The target is the crossover junction endodeoxyribonuclease RuvC from Nitrospirota.

Target sequence: MRILGIDPGSIKCGYGLIEATTPNPSLFYLSSGRIILSARKPLHIRLQELYTSLIDVISEYKPDEIVIEKIFFAKSVRVALSLGHTRGVVLLAASLTGIPIYEYSALEVKKAVVGYGRADKNQVQKLVKEILNIKHLLSSDSADAIALAICHANTKQIQHPSPIYRFTKQI

Starting antibody Fv, numbered sequentially along each chain: VH: EVQLQQSGPELVQPGASVKISCKTSGYEVPILVSHWVKQSHGKSLEWIGGINLIVGRTSYKQSFKDKATLTVDKSSSTAYMELNSLTSEDSAVYYCATIGLVYWGQGTLVTVSA VL: DILLTQSPAILSVSPGERVSFSCRASQSVDDDLHWFQQRINGSPRLLIEYASRLVSGIPSRFSGSGSGTDFTLTINSVESEDIADYYCQQDSYGSITFGSGTKLEIK

Backbone model:
């Protein structure tokens, strides 16, 4: 099973792909990266580029599930709206490709990876690399996206979370 | 199904050490964190510490830092807790638990003869 | 460490009654508070996670509410199998603590 974590931001969108295997349980790092949303371009162009890049990632890696961070009230209305726009593009991409999408809070992600909810971001990033035996440098956005995917894999084996939206076969 | 199997009851003398095992099976994803909890008879649960089963990094409650040692054997998916310099106050049931304290072992009774 | 104060120490109710368990944290834990049941000679069993999320396989008569410092576990209609000790638990601030517990008795 392939799980794609997405960490949408206003300037950068991190992604991370892992594979969980059975019957020999293992987590494998497959890929990660960033999609740069140039602030010099109009919003509608940035969202188009995000969508196109996400579809390319989905087409290349064929994830079975997509995971994003739950909406949280940001310090400013501008940041909250920007996160809403990029989240909407992720939801659109998942809907058009028929891939179920799940969400987790930052608290849930930190607990799954570190073991308690107020772990600092450096602890999460360090453990992500160690858990998956990643030898190269990761951006913070990519590490956060991978952490979402690990959290989902871990959560599925103890709960059966419903996706944010259930897809009907409408293609 | 994730299952945690702990080693059997221990009857020990004061001043001795004991090593309790906790073997995890039935998981579909490698178990990341395991916790240890003490419960004295008729009392509440008390967290001892936790260990990352992939890398062996530990965290302890301050009162247990000199009492307990957590280790892991990655090849067998077995976590261990060693309690040293036992006294009657260490007589309790000890649990291992994992995945956000969702799965618990059956408990290991440690009795320190007075 | 964060102190979790549970009240009352003992609840005694009749079958079919609604019962509520209180847990107060010494400082805010947001929604990072969980509820456990422990029957006699049993291991702890997670009932509610993140203040209000019912764990899979737990009967729907159990519910949780609250955030910050004040939390409530509720059983809408108590059954005889609910005789147990109930603990709240938090795992913020790099440590894990449990409340002192509330014993549920059936009259």
């Amino acid at each position: 099973m392939r799980i794609l974590g997405i960490d949408p931001g206003s300037i950068k969108c991190g992604y991370g792909l892992i594979e969980a295997t059975t019957p020999n349980p293992s987590l494998f790092y497959l890929s990660s990266g960033r999609i740069i949303l140039s602030a010099r371009k109009p919003l509608h162009i940035r969202l188009q580029e995000l969508y196109t890049s996400l579809i390319d990632v989905i087409s290349e890696y064929k994830p079975d599930e997509i995971v994003i961070e739950k909406i949280f009230f940001a310090k400013s209305v501008r940041v909250a709206l920007s996160l809403g726009h990029t989240r909407g593009v992720v939801l659109l991409a998942a809907s058009l490709t028929g891939i179920p999408i799940y969400e987790y809070s930052a608290l849930e992600v930190k607990k799954a990876v570190v073991g308690y909810g107020r772990a600092d971001k450096n602890q999460v990033q360090k453990l992500v690399k160690e858990i998956l035996n990643i030898k190269h440098l990761l951006s913070s956005d990519s590490a956060d996206a991978i952490a979402l995917a690990i959290c989902h894999a871990n959560t599925k084996q103890i709960q059966h979370p419903s996706p944010i939206y259930r897809f009907t076969k409408q293609i | 199904e994730v299952q945690l199997q702990q080693s059997g009851p221990e009857l020990v003398q004061p001043g001795a050490s004991v090593k309790i095992s906790c073997k995890t099976s039935g998981y579909e994803v490698p178990i990341l964190v395991s916790h240890w909890v003490k419960q004295s008879h008729g009392k509440s649960l008390e967290w001892i510490g936790g260990i990352n089963l992939i890398v062996g990094r530990t965290s302890y409650k301050q009162s247990f830092k000199d009492k307990a040692t957590l280790t892991v054997d990655k090849s067998s998916s077995t976590a261990y807790m060693e309690l040293n310099s036992l006294t009657s106050e260490d007589s309790a049931v000890y649990y291992c638990a994992t995945i956000g304290l969702v799965y618990w072992g059956q408990g290991t009774l440690v009795t320190v003869s007075a | 460490d964060i102190l979790l104060t549970q009240s009352p120490a003992i609840l005694s109710v009749s079958p079919g009654e609604r019962v509520s368990f209180s847990c107060r944290a010494s400082q805010s834990v947001d929604d990072d508070l969980h509820w456990f049941q422990q029957r006699i000679n049993g291991s702890p069993r997670l009932l509610i996670e993140y203040a209000s999320r019912l764990v899979s396989g737990i009967p729907s008569r159990f519910s949780g509410s609250g955030s910050g410092t004040d939390f409530t576990l509720t059983i809408n209609s108590v059954e005889s199998e609910d005789i147990a000790d109930y603990y709240c638990q938090q795992d913020s601030y790099g440590s894990i603590t449990f409340g002192s517990g509330t014993k549920l008795e059936i009259k």

Every structure here, and every verdict on whether a change helps, hurts or preserves binding, is computed rather than measured.

## Candidate 1: light-chain L54S

With light-chain L54S, predicted binding is on par with the baseline, the best design so far. Neither leucine nor serine makes lasting contact with RuvC from this CDR-L2 position, which probably explains the indifference. The starting design stays.

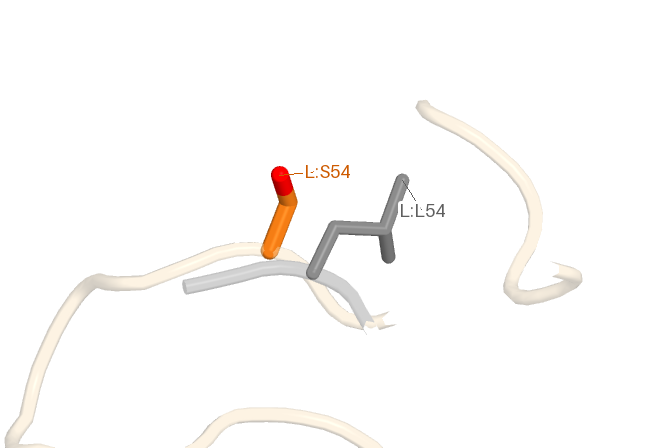
Light-chain L54S, with the old side chain gray and the new one orange; target residues, blue in close-ups, are too distant to appear. These views use one predicted model apiece and draw its polar contacts as dashes; the text goes by what most predictions agree on, which may be fewer bonds.

## Candidate 2: heavy-chain Y27R

The heavy-chain Y27R change is predicted to reduce affinity sharply. The CDR-H1 tyrosine rests against target P25, and with arginine the complex cannot be modelled reliably. Aromatic rings pair well with proline, so a flexible, charged side chain may be a poor substitute.

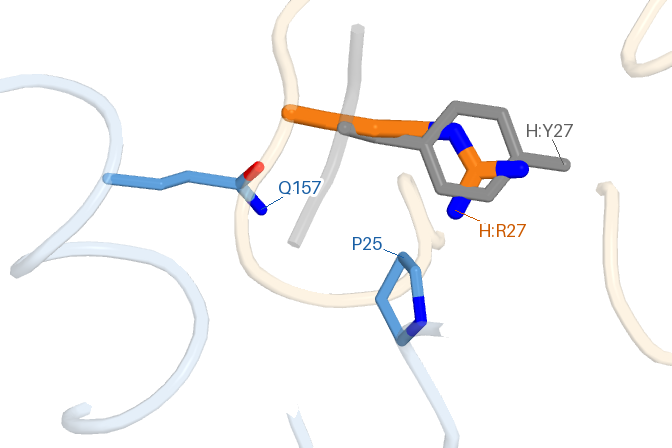
Heavy-chain Y27R beside target P25 and Q157.

## Candidate 3: heavy-chain V55G, light-chain Y93M

The candidate with heavy-chain V55G and light-chain Y93M is expected to bind far less strongly than the baseline. The CDR-H2 valine lies against target E130, and the CDR-L3 tyrosine against target R118. Glycine removes a side chain and methionine gives up a ring, so either could cost packing, but the new binding arrangement is too uncertain to tell.

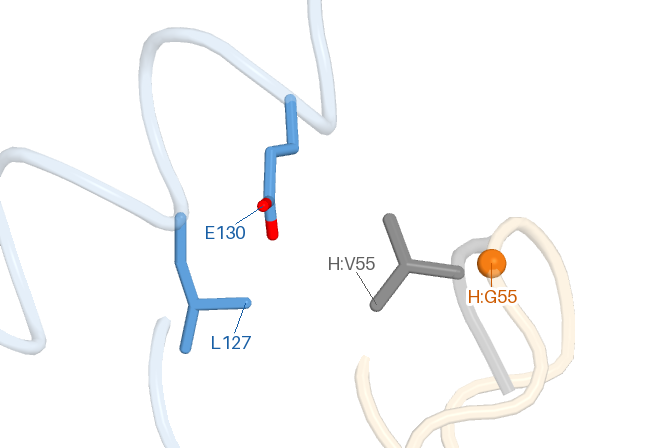
Heavy-chain V55G, overlaid on the earlier design's pose, with target L127 and E130.

## Candidate 4: heavy-chain V55N

Computationally, the Fv carrying heavy-chain V55N compares very unfavorably with the baseline. Again no dependable pose emerges, this time from a single change. Asparagine is close to valine in size but polar, which suggests that the contact with target E130 relies on a nonpolar surface.

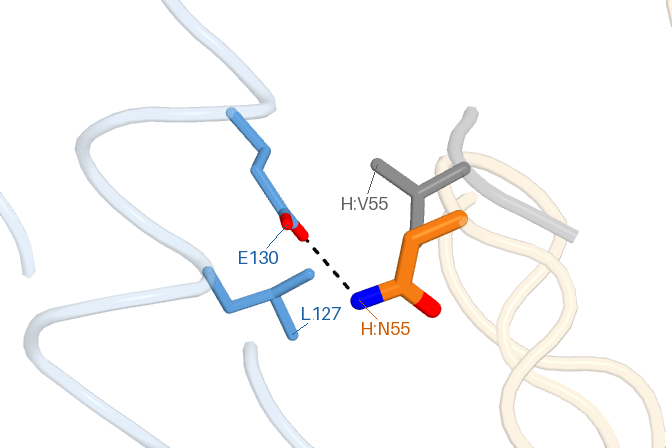
Heavy-chain V55N near target L127 and E130.

## Candidate 5: heavy-chain E28T, light-chain G94E

Versus the baseline, the candidate with heavy-chain E28T and light-chain G94E is predicted to be the stronger binder. In CDR-H1, threonine keeps the backbone hydrogen bond to target Q157. In CDR-L3, glycine only grazes target Y116, whereas glutamate has a side chain to lay against it. Light-chain S92 meanwhile stops packing against target R118.

The fuller contact with the target tyrosine may help, but neither change is tested alone. Both enter the baseline.

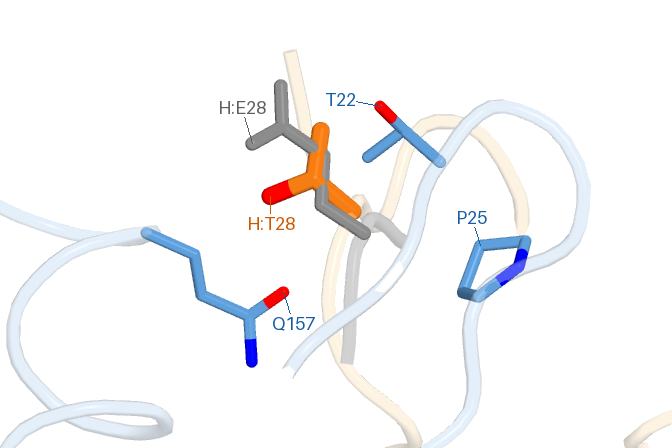
Heavy-chain E28T with target T22, P25 and Q157.

## Candidate 6: heavy-chain Y27D and T28S

Taken together, heavy-chain Y27D and T28S may well loosen binding greatly, according to the prediction. The tyrosine's contact with target P25 and the threonine's backbone bond to target Q157 vanish, and heavy-chain V29 leaves target A153. New light-chain contacts with target K111 and R118 do not compensate. The changes cannot be separated, though the result echoes the earlier loss of this tyrosine.

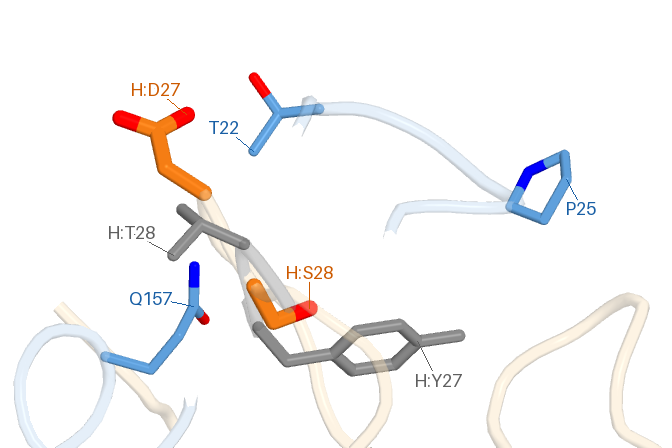
Heavy-chain Y27D and T28S with target T22, P25 and Q157.

## Candidate 7: heavy-chain N52H

With heavy-chain N52H, predicted binding is tighter than the baseline's. The CDR-H2 asparagine only skims target V113, L127 and I131. Histidine hydrogen-bonds to the backbone of that valine and settles against the leucine and isoleucine. Its ring seems to suit a site that offers a polar backbone group amid greasy side chains.

Heavy-chain V55 also reaches target L127, and light-chain S28 gains a backbone hydrogen bond to target R118. The histidine is carried forward.

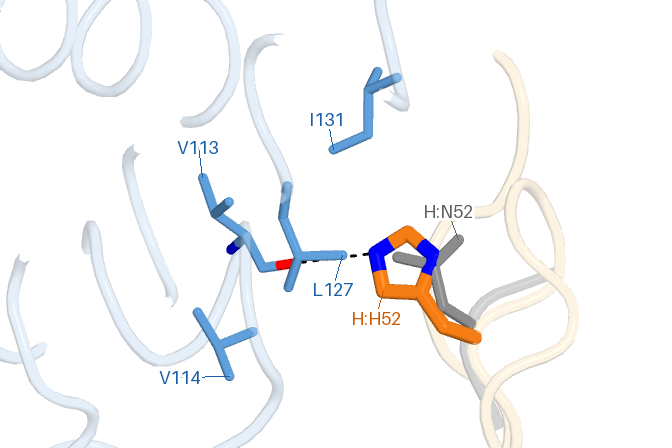
Heavy-chain N52H among target V113, V114, L127 and I131.

## Candidate 8: heavy-chain I99F, light-chain V55L

Pairing heavy-chain I99F with light-chain V55L enhances predicted affinity. In CDR-H3, phenylalanine retains isoleucine's contacts with target Q157 and I158 and extends to target N154, plausibly because a broad ring covers more of the helix. The CDR-L2 leucine just brushes target Q159, where valine has no stable contact.

Heavy-chain V2 and T28 gain contacts with target Q157, heavy-chain P30 takes over from V29 against target L27, and light-chain D32 leaves target L107. The credit belongs to the pair, and both join the baseline.

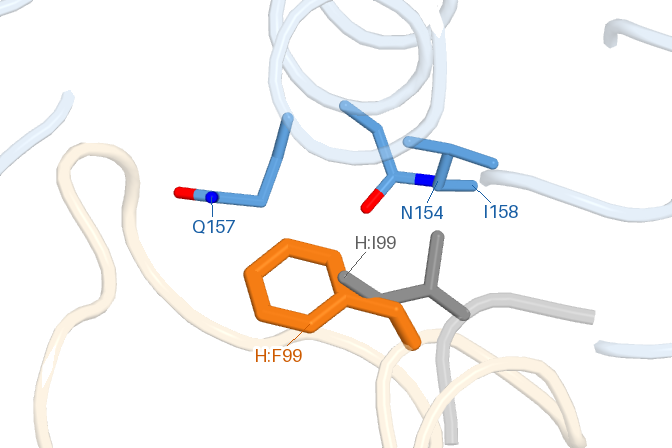
Heavy-chain I99F with target N154, Q157 and I158.

## Candidate 9: light-chain S92F and I96W

The candidate with light-chain S92F and I96W is expected to bind much less strongly than the baseline. Phenylalanine trades serine's side-chain hydrogen bond to target R118 for packing against target L107, G117 and R118. Tryptophan bonds to the backbone of target G115, which isoleucine does not engage.

However, target R118 also loses its salt bridge with light-chain D30 and its hydrogen bond with light-chain Y93. The added bulk in CDR-L3 may disrupt a polar network worth more than the new contacts.

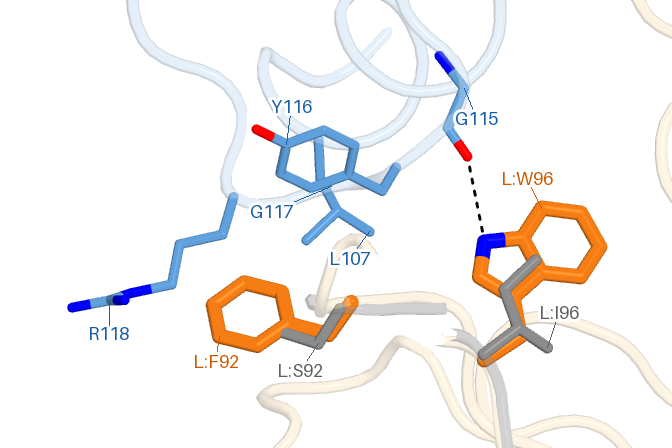
Light-chain S92F and I96W with target L107, G115, Y116, G117 and R118.

## Candidate 10: heavy-chain V55I, light-chain D91S

Computationally, the Fv carrying heavy-chain V55I and light-chain D91S binds less favorably than the baseline. Isoleucine keeps target E130 but shifts from target L127 to I131, which heavy-chain L32 releases. Serine replaces aspartate's salt bridge to target K111 with a hydrogen bond, although light-chain D32 forms its own bridge to that lysine. Either the missing charge or the rearranged packing could be responsible.

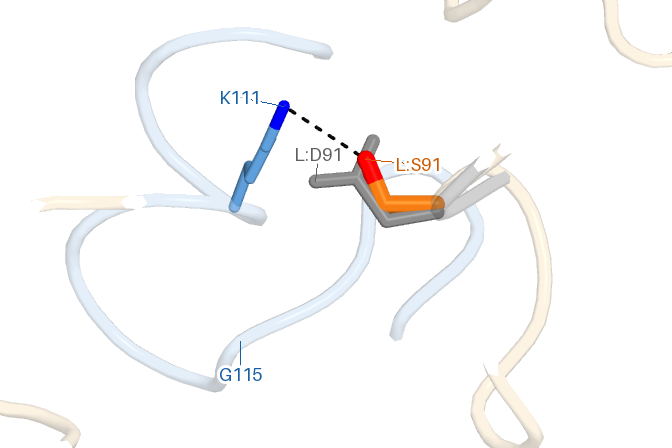
Light-chain D91S with target K111 and G115.

## Candidate 11: light-chain S92N

Versus the baseline, light-chain S92N is predicted to give an equally good binder. Asparagine preserves serine's hydrogen bonding to target R118, leans against that arginine and adds a backbone bond to target G117. A modest polar side chain appears sufficient, with no evident reward for the extra contacts. Serine stays.

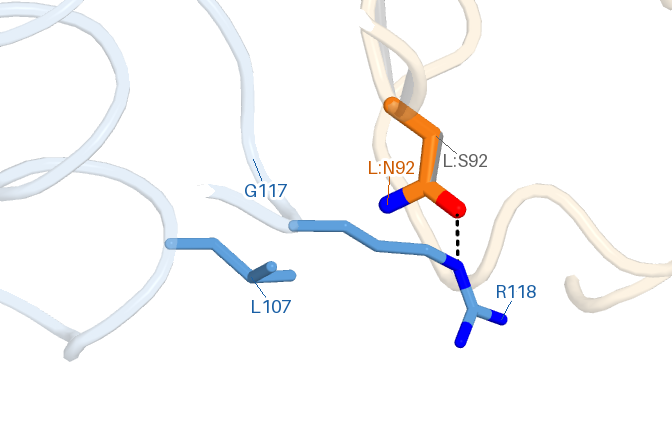
Light-chain S92N with target L107, G117 and R118.

## Candidate 12: heavy-chain V33I, light-chain H34F

Taken together, heavy-chain V33I and light-chain H34F leave modelled binding about as tight as the baseline's. Isoleucine touches target V114 where valine touches target G115, and phenylalanine swaps histidine's hydrogen bond to target K111 for packing. Heavy-chain L32 loses target I131. These exchanges may roughly cancel, and neither change is kept.

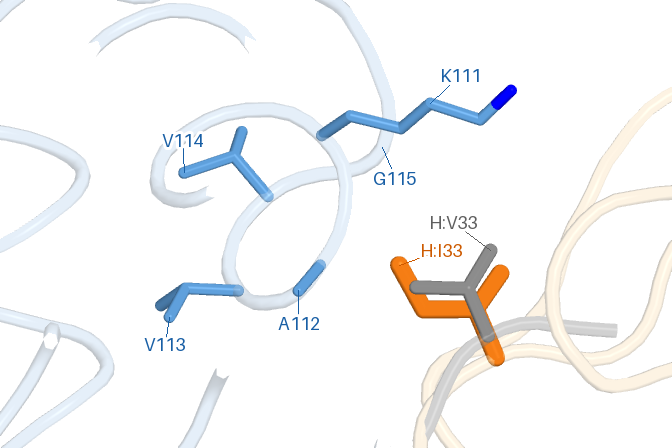
Heavy-chain V33I beside target residues K111 through G115.

## Candidate 13: heavy-chain L32V

With heavy-chain L32V, predicted binding is far looser than the baseline's. The CDR-H1 leucine sits against target I131 and N154, while valine makes only glancing contact with target A112, V113 and N154. Neighboring heavy-chain V33 also loses target G115. Leucine and valine are both hydrophobic, so the likely problem is reach.

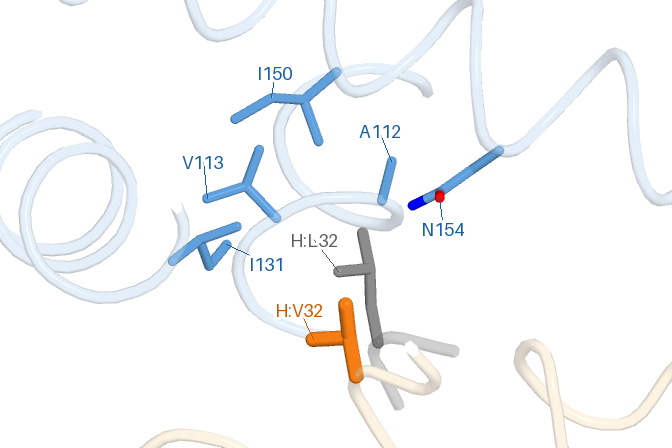
Heavy-chain L32V among target A112, V113, I131, I150 and N154.

## Candidate 14: heavy-chain V55F

The heavy-chain V55F change greatly reduces computed affinity. Phenylalanine keeps valine's contact with target L127 but drops target E130, and heavy-chain V33 again leaves target G115. Alongside the glycine, asparagine and isoleucine candidates, this suggests a site that needs valine's compact shape as well as its nonpolar character.

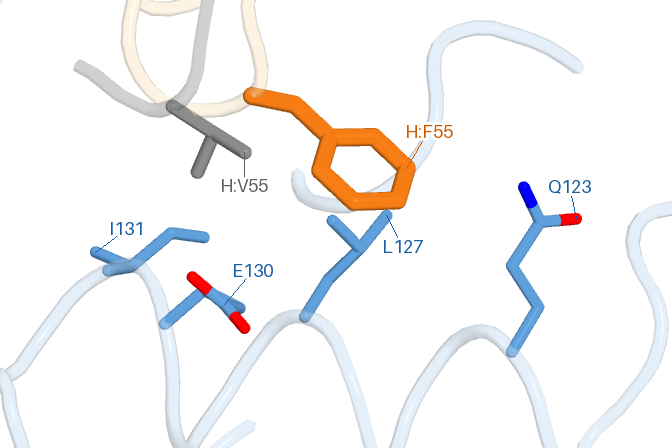
Heavy-chain V55F with target Q123, L127, E130 and I131.

## Candidate 15: heavy-chain T28W, light-chain E94Y

The candidate with heavy-chain T28W and light-chain E94Y is expected to bind far more weakly than the baseline. Tryptophan maintains threonine's hydrogen bonding to target Q157 and spreads over target M1, T22, K156 and Q157. Tyrosine, like glutamate, lies against target Y116.

Heavy-chain V33 loses target G115, but that contact also disappears in candidate 12 without a net penalty. The contacts do not explain a drop this large.

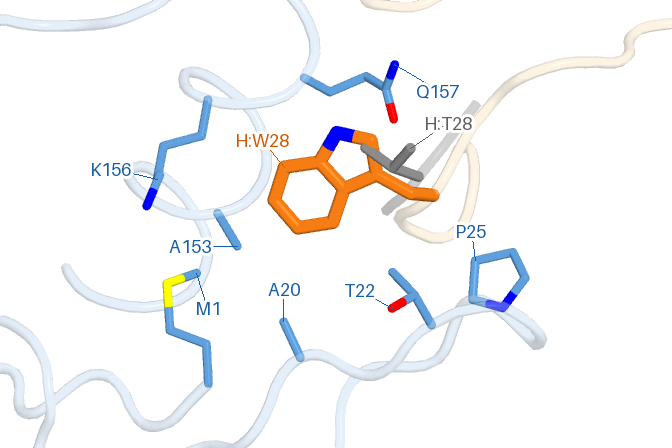
Heavy-chain T28W with nearby target residues including M1, T22, K156 and Q157.

## Candidate 16: light-chain S28N

Computationally, the Fv carrying light-chain S28N binds comparably to the baseline. The CDR-L1 serine now hardly reaches target R118, while asparagine makes a backbone hydrogen bond to it. That bond may add little because other light-chain residues already hold the arginine. The change is not kept.

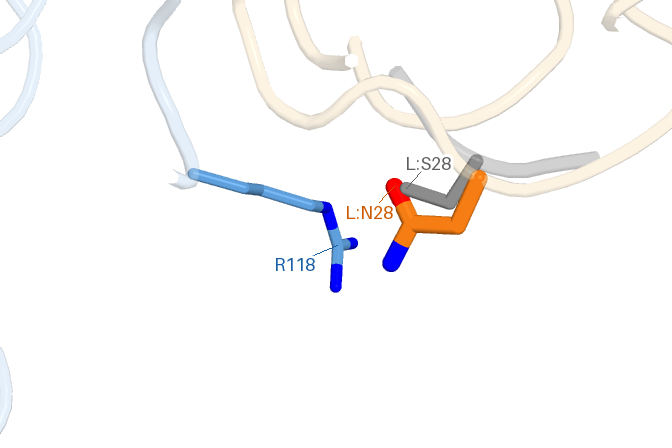
Light-chain S28N beside target R118.

## What RuvC wants from a binder

The best design overall is candidate 8, with heavy-chain E28T, N52H and I99F and light-chain V55L and G94E. It is predicted to bind far better than the starting Fv, and its interface is modelled with confidence.

Final sequence: VH: EVQLQQSGPELVQPGASVKISCKTSGYTVPILVSHWVKQSHGKSLEWIGGIHLIVGRTSYKQSFKDKATLTVDKSSSTAYMELNSLTSEDSAVYYCATFGLVYWGQGTLVTVSA VL: DILLTQSPAILSVSPGERVSFSCRASQSVDDDLHWFQQRINGSPRLLIEYASRLLSGIPSRFSGSGSGTDFTLTINSVESEDIADYYCQQDSYESITFGSGTKLEIK

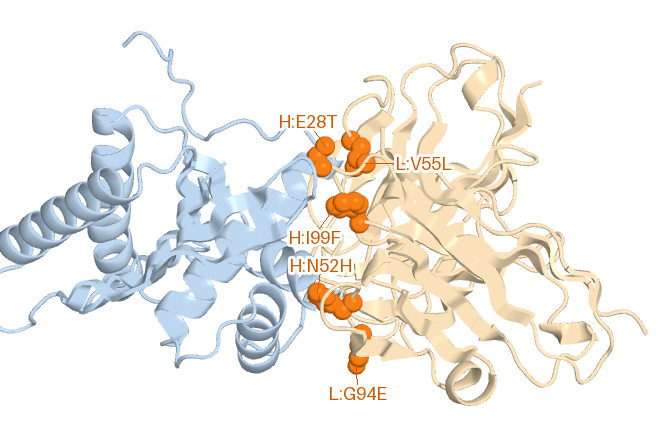
The whole final complex, with the target pale blue, the Fv pale orange and the side chains that differ from the start as orange spheres.

On the heavy chain, the predictions favor closely fitted packing. They prefer tyrosine at 27 against target P25, a full-length leucine at 32 against target I131 and N154, and a compact valine at 55 against target L127 and E130. Histidine at 52, combining packing with a bond to the target backbone, is the one gain traced to a single change. Threonine at 28 and phenylalanine at 99 both engage target Q157, though each arrives with a partner change.

On the light chain, they favor polar and charged partners for the target's basic residues: light-chain D91 for target K111, and light-chain D30, Y93 and a serine or asparagine at 92 for target R118. Light-chain E94 adds contact with target Y116.

The predictions argue against charge at heavy-chain 27, a shorter side chain at heavy-chain 32, and polar or bulky replacements at heavy-chain 55. They also disfavor the paired large aromatics tried at light-chain 92 and 96, and at heavy-chain 28 and light-chain 94, where new contacts come with much weaker predicted binding.